# Mutating a nanobody against a Leptotrichia LprI-domain protein

The nanobody covered a mostly helical surface of the lysozyme inhibitor LprI N-terminal domain-containing protein from Leptotrichia. There, a loop bearing a phenylalanine lay beside helices that displayed both aliphatic and acidic side chains.

Target sequence: MKKMILLLGVILSCVTFAGYEQDVLKKMTPIERKLRAEADSEPLGIAVDILDKLDKSWKAEMNKIYNLYSKKVSESERKKLALEQKNVEKKVVNLDNERIESKGFGNGAIIEFLNDTTEIYKNRTLELAKRYDKLNKK

Starting nanobody: EVQLVESGGGLVQPGGSLTLSCAASGFDSIISIMAWYRQAPGKKRELVAYITRTGLTYYMKSVKGRFTISRDNAKNSVYLQMNSLRAEDTAVYYCAAVDGSSDPAYWGQGTLVTVSS

In silico complex, binder last:
């Protein structure tokens, strides 16, 4: 009887545990779904405005977890982390240069660019969130 | 009916600064993309910078860090702050507007910028 009560308590605790990665997904998934649906139903000029908002939101989430994780790691890891972040920024700059050199600009080209940068920021956010959770055992 | 009017061009020394302005009129709504192009003597017109309605910007490589594009959506106006000017920045600068597709649909008449000692 006491052993089964303890097992039930452990099972409930495991089910209720959540980390930073799950929290950011819980917040951002419905926002992203709504904004992408809205953008799909609008003219390209308005779609650019909506998708820029989404891109800025994921970039802000990336910067937030970067700052949190950076405060929790050693100075040696912080230097490596800063280099990783600089490389993420360089990837975005390279995408911007590549699209202008191969195409002009316009709402369609900007949408393609925003879709690519949003994925970079989202994936980096989730990567850092996962590493942060491992550090905190959550 | 649609007009783009540039102003603020002139003669400046190397290392100097200049602000270009462009006022758009005759548009029904806030313009999606406003841009600055330039054309030096004997060269093709080239994109310098653009700015979207929400403030997303692009700069050509040679001006990045020296030029700043901005806009006032209430006035449908765009500005180009040019700092640390060089002789190679000498050109006629054109304001342009994109109303939906990939290429500028409207052009101003241009304003001359001369960078000379």
């Amino acid at each position: 009887m006491k052993k089964m009560i303890l097992l039930l308590g452990v099972i409930l605790s495991c089910v209720t545990f959540a980390g930073y990665e799950q929290d950011v997904l819980k917040k951002m998934t419905p926002i992203e779904r709504k904004l992408r649906a809205e953008a799909d139903s609008e003219p390209l000029g308005i779609a650019v405005d909506i998708l820029d908002k989404l891109d800025k939101s994921w970039k802000a989430e990336m910067n937030k977890i970067y700052n949190l994780y950076s405060k929790k790691v050693s100075e040696s890891e912080r230097k490596k982390l800063a280099l990783e972040q600089k490389n993420v920024e360089k990837k975005v700059v390279n995408l911007d240069n590549e699209r202008i050199e191969s195409k002009g600009f316009g709402n369609g080209a900007i949408i393609e660019f925003l879709n690519d940068t949003t994925e970079i920021y989202k994936n980096r956010t989730l990567e850092l969130a996962k590493r942060y959770d491992k550090l905190n055992k959550k | 009916e649609v007009q783009l009017v540039e102003s603020g061009g002139g003669l400046v020394q190397p290392g100097g600064s200049l602000t270009l302005s462009c006022a758009a009129s005759g548009f029904d709504s806030i313009i999606s993309i406003m841009a600055w192009y330039r054309q030096a003597p004997g060269k093709k017109r080239e994109l310098v910078a653009y700015i979207t309605r929400t403030g997303l910007t692009y700069y050509m490589k040679s001006v990045k860090g020296r030029f700043t594009i901005s806009r006032d959506n209430a006035k449908n106006s765009v500005y180009l702050q040019m700092n640390s000017l060089r002789a190679e920045d000498t050109a006629v600068y054109y304001c342009a507007a994109v109303d939906g597709s990939s290429d500028p649909a409207y052009w101003g008449q241009g304003t001359l910028v001369t960078v000379s000692s």

Every structure and binding outcome here was computed rather than measured. Residues are numbered sequentially along each chain, not by an antibody scheme, and all mutations were in the binder.

## V98P

V98P, in CDR3, was predicted to diminish binding relative to the starting design. The valine had rested against target F105, and the variant could not be placed reliably on the target. Proline may have distorted the backbone supporting that contact. The starting design remained the running best.

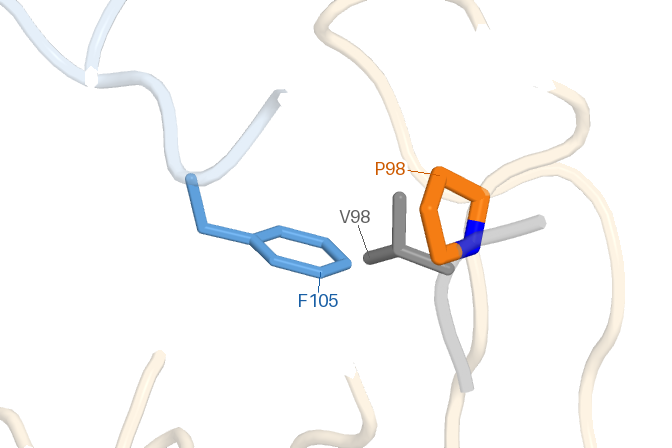
V98P beside target F105, with the old side chain in gray, the new one in orange and target residues in blue. Dashes in these pictures mark polar contacts in a single prediction; the description keeps to bonds found in a majority of the models.

## S32A and R53S

Predicted affinity decreased sharply with S32A and R53S. In CDR1, S32 had hydrogen-bonded to target N107. In CDR2, R53 had formed a salt bridge with target D49 and a hydrogen bond to the backbone of target G45. No dependable pose emerged for the variant, which was dropped. Losing these polar links was a plausible cause, though neither mutation was tested alone.

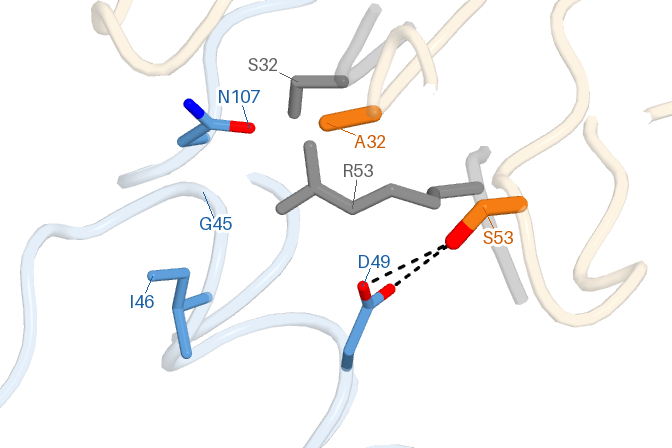
S32A and R53S with target G45, I46, D49 and N107.

## Y58S

Y58S, in CDR2, was predicted to boost binding greatly and became the running best. The tyrosine had lain against target D96 and I100, whereas serine hydrogen-bonded to D96. The pose shifted: binder S32 reached target G45, and the framework residues L47 and K64 gained, respectively, packing with target G104 and a hydrogen bond to target N97. Binder R53 lost its bond to the target backbone. Removing the bulky ring probably let the nanobody settle into a better fit.

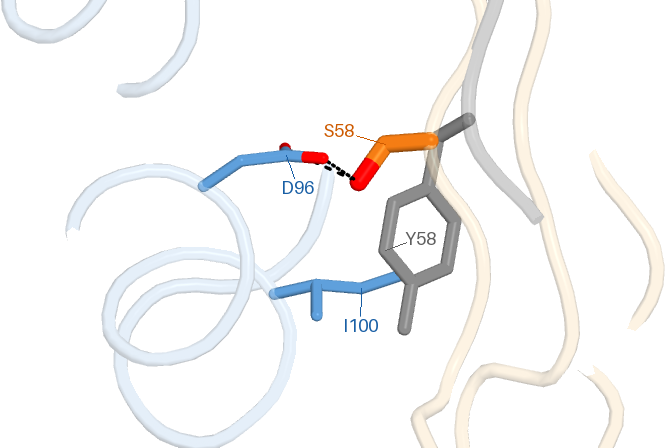
Y58S with target D96 and I100.

## L56F and S58Y

The calculation strongly disfavored the CDR2 pair L56F and S58Y. The leucine had touched target L114 and the serine had bonded to target D96, but the variant's placement was too uncertain to assign new contacts. The previous result made the returning tyrosine a likely contributor, leaving phenylalanine's share unknown. Neither mutation was kept.

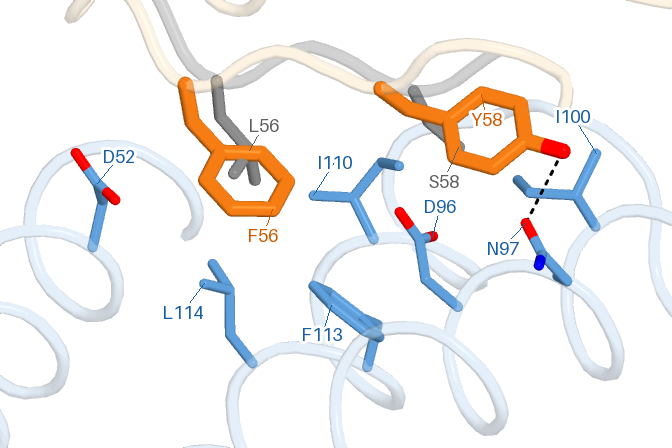
L56F and S58Y with target residues including D96, I100 and L114.

## S32N and G100M

S32N with G100M left predicted affinity about the same, so the running best stood. Asparagine preserved the serine's contacts with target G45 and N107. In CDR3, methionine kept glycine's backbone hydrogen bond to target G45, added another to target L44, and packed against target G45 and I46. Binder D99 and A105 gained contacts with target N107 and F105, respectively, while binder T54 lost its hydrogen bond to target D52. Gains and costs may have cancelled.

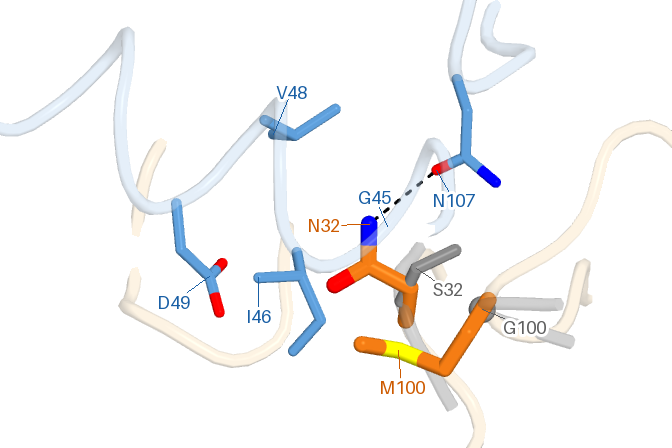
S32N and G100M with target G45, I46, V48, D49 and N107.

## L56T and D99T

Together, L56T and D99T were predicted to diminish binding greatly and were discarded. Binder position 56 exchanged hydrophobic contact with target L114 for a hydrogen bond to target D52. Binder position 99, which had only grazed target N107, now bonded to it through the backbone. Hydrogen bonds must repay the cost of displacing water, so these may have been poor compensation for the leucine, although the two mutations' effects were not separated.

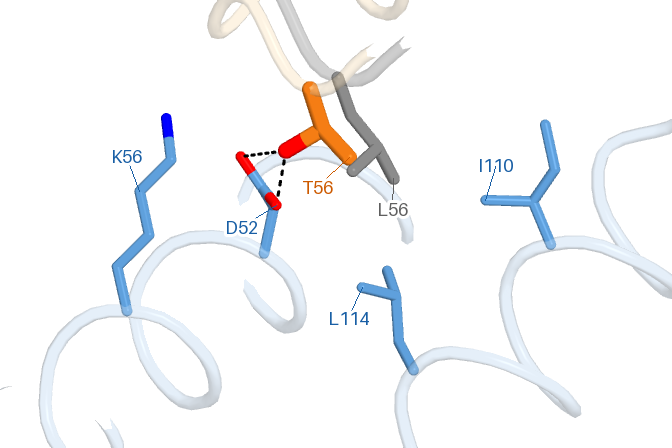
L56T with target D52, K56, I110 and L114.

## I33V and Y59F

Predicted affinity increased with I33V and Y59F, and both joined the running best. In CDR1, valine retained isoleucine's packing against target F105 and I110 but no longer reached target G106 and N107. In CDR2, either aromatic residue merely brushed target N97 and I100. The backbone of binder D99 gained a hydrogen bond to target N107. The smaller valine may have made room around that asparagine, but the gain belonged to the pair.

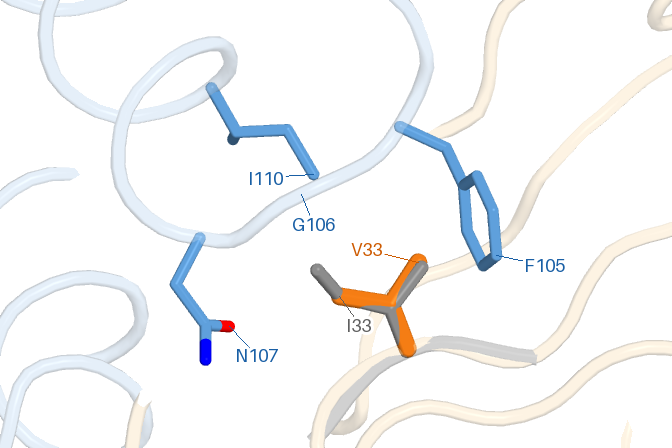
I33V with target F105, G106, N107 and I110.

## S58N

S58N was heavily disfavored by the calculation, and serine stayed. Asparagine still hydrogen-bonded to target D96, but also pressed against target D96 and I100, as tyrosine had. Binder A96 lost contact with target F105, and binder D99 lost its bond to target N107. Together with the tyrosine results, this suggested that extra bulk here disturbed the seating of the nanobody.

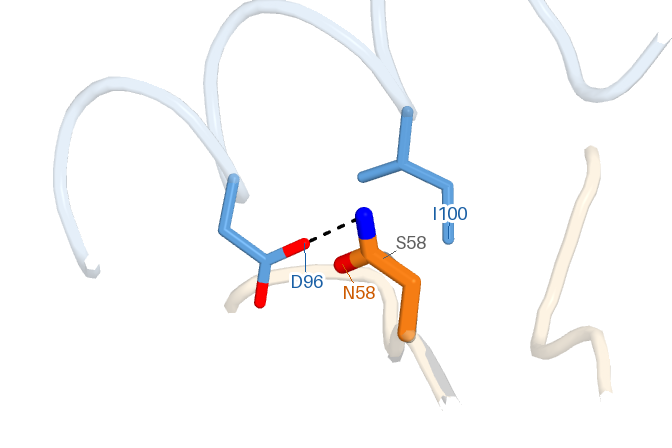
S58N with target D96 and I100.

## L56D

L56D brought a large decrease in predicted affinity and was set aside. In place of leucine's packing with target L114, aspartate formed a salt bridge with target K56 but sat near the negatively charged target D52. Binder Y50 gained contacts with target R99, while binder T52 lost those with target V48 and I110. Lost hydrophobic contact and charge repulsion probably outweighed the new interactions.

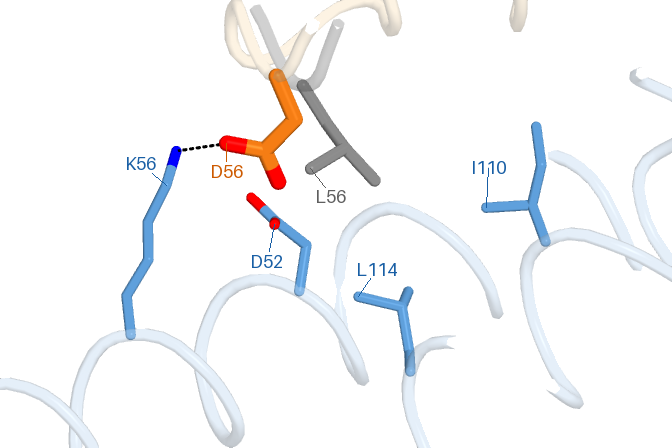
L56D with target D52, K56, I110 and L114.

## G100A

G100A was predicted to boost binding and was carried forward. Alanine kept the backbone hydrogen bond to target G45, added one to the backbone of target L44, and nestled against target G45 and I46, although binder I30 lost contact with the latter. Methionine had made the same contacts without a net gain. A methyl group thus seemed sufficient, though the methionine variant also carried S32N and came from an earlier running best.

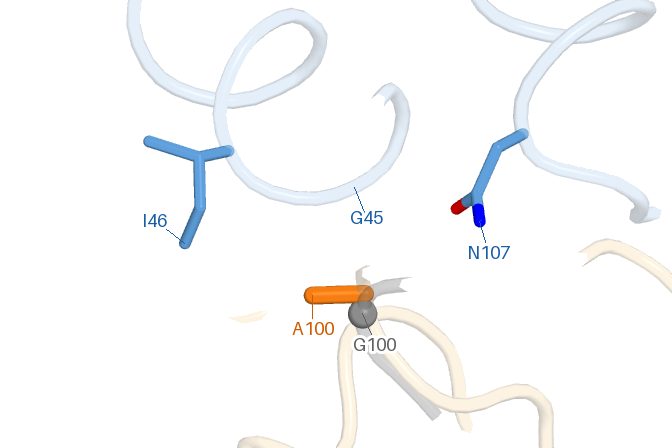
G100A with target G45, I46 and N107.

## A97G

The calculation disfavored A97G in CDR3, so alanine was retained. Both residues made only marginal contact with target F105, yet binder A100 lost its backbone bond to target L44, and binder A105 came away from target F105. Glycine's flexibility may have loosened the loop that presented those residues.

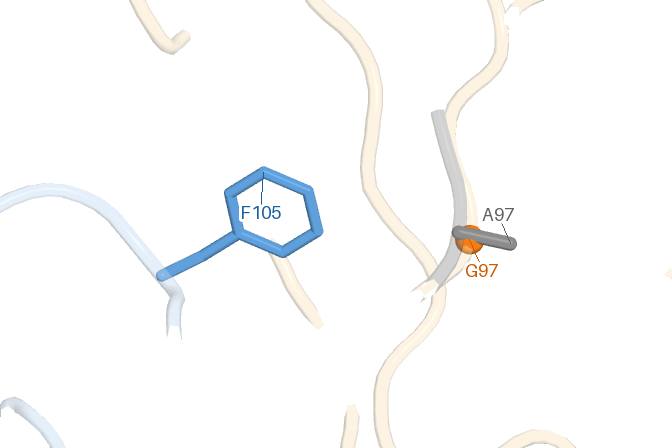
A97G with target F105.

## T54E

Predicted affinity was essentially unchanged by T54E in CDR2, and it was not adopted. Threonine had packed against target D49 and hydrogen-bonded to target D52. Glutamate kept the packing, lost the bond and placed a like charge near target D49. The contacts did not explain why this was tolerated.

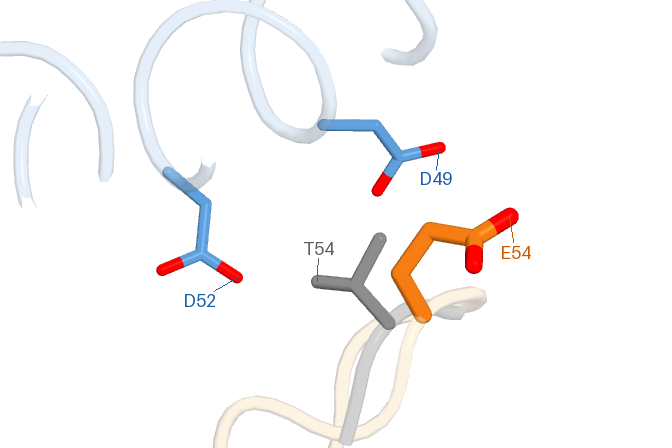
T54E with target D49 and D52.

## D99H

D99H was neither favored nor disfavored by the calculation, and the running best kept its aspartate. Both residues hydrogen-bonded to target N107 through their backbone, which probably explained why the side chain could change at no evident cost.

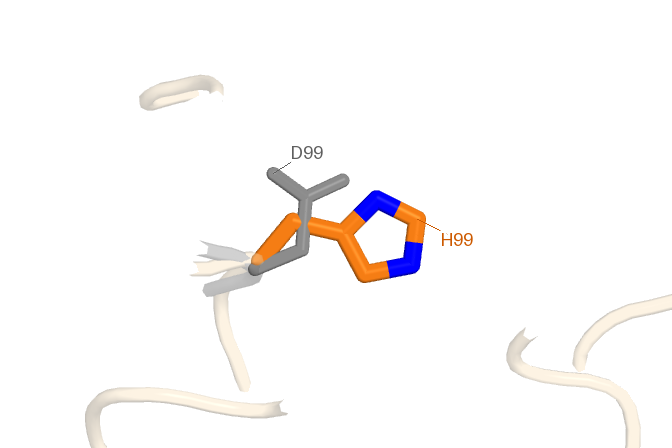
D99H, with no target residue near enough to be drawn.

## I31T and D99L

Combining I31T with D99L decreased predicted affinity, and neither was kept. Position 31 in CDR1 had no consistent target contact before or after, and leucine preserved the backbone bond to target N107. The losses lay elsewhere: binder S32 left target G45, and binder A100 lost its bond to target L44. Either mutation might have altered the shape of its loop.

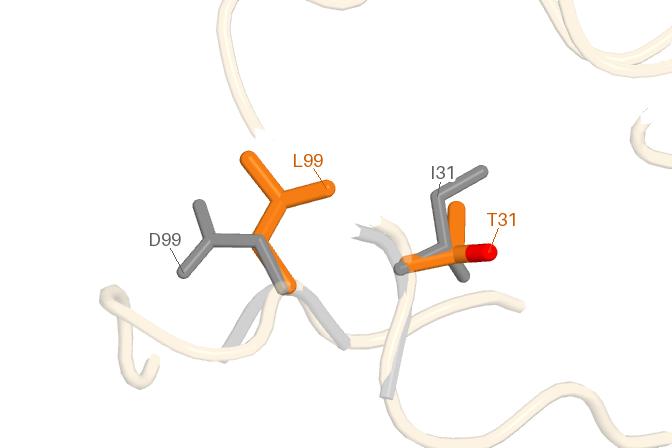
I31T and D99L, with no target residue near enough to be drawn.

## V33I and F59Y

The double reversion V33I and F59Y was predicted to diminish binding and was rejected. Isoleucine again extended beyond target F105 and I110 to G106 and N107, while tyrosine, like phenylalanine, scarcely met the target. Binder A100 lost its backbone bond to target L44. This supported the earlier preference for valine with phenylalanine, still without separating them.

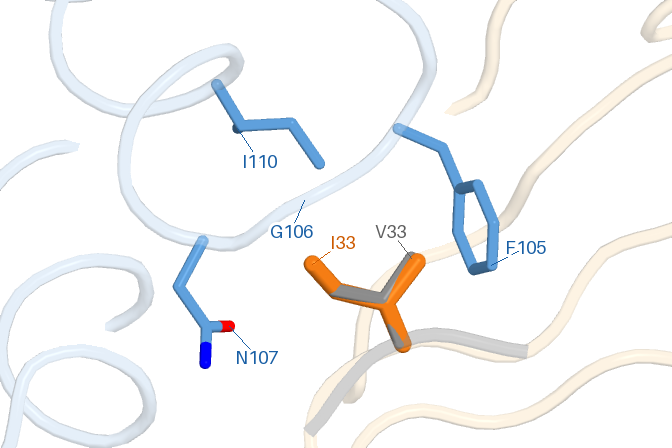
V33I with target F105, G106, N107 and I110.

## The final design

The best design overall carried I33V, Y58S, Y59F and G100A. Its predicted affinity was far above that of the start, and its interface was modelled with confidence.

Final nanobody: EVQLVESGGGLVQPGGSLTLSCAASGFDSIISVMAWYRQAPGKKRELVAYITRTGLTSFMKSVKGRFTISRDNAKNSVYLQMNSLRAEDTAVYYCAAVDASSDPAYWGQGTLVTVSS

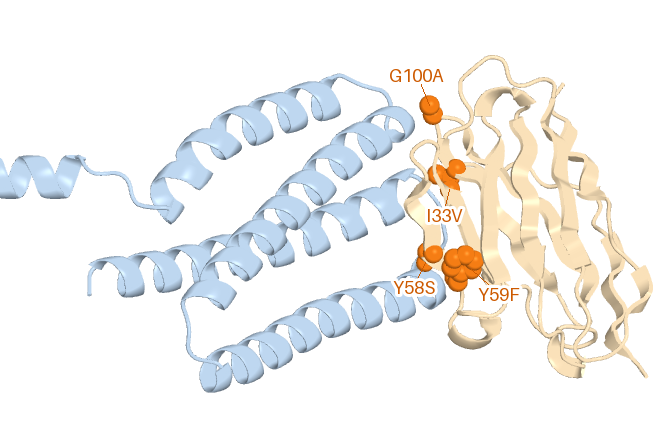
The final complex, with the target in pale blue, the binder in pale orange and the side chains that differ from the start as orange spheres.

## What this target wants from a binder

The predictions favored a hydrophobic cradle around target F105, formed by binder V33, A35, Y37, L47, Y50, A96, V98 and A105. Beside it, they favored leucine at binder position 56, against target L114; every variant that replaced it fared far worse, though only aspartate was tried alone. Polar contacts bordered this core, including binder S32 with target N107, binder R53 with target D49, and binder K64 with target D96 and N97.

Small side chains were favored where the fit appeared tight: serine at binder position 58 facing target D96, alanine at 100 against target G45 and I46, and valine at 33 when paired with phenylalanine at 59. Binder position 54 tolerated glutamate, and 99 tolerated histidine.

The predictions argued against tyrosine or asparagine at binder position 58, negative charge at 56, removing the S32 and R53 contacts together, and altering the base of CDR3 with glycine at 97 or proline at 98. They did not favor a new hydrogen bond or salt bridge when it came at the expense of packing against target L114.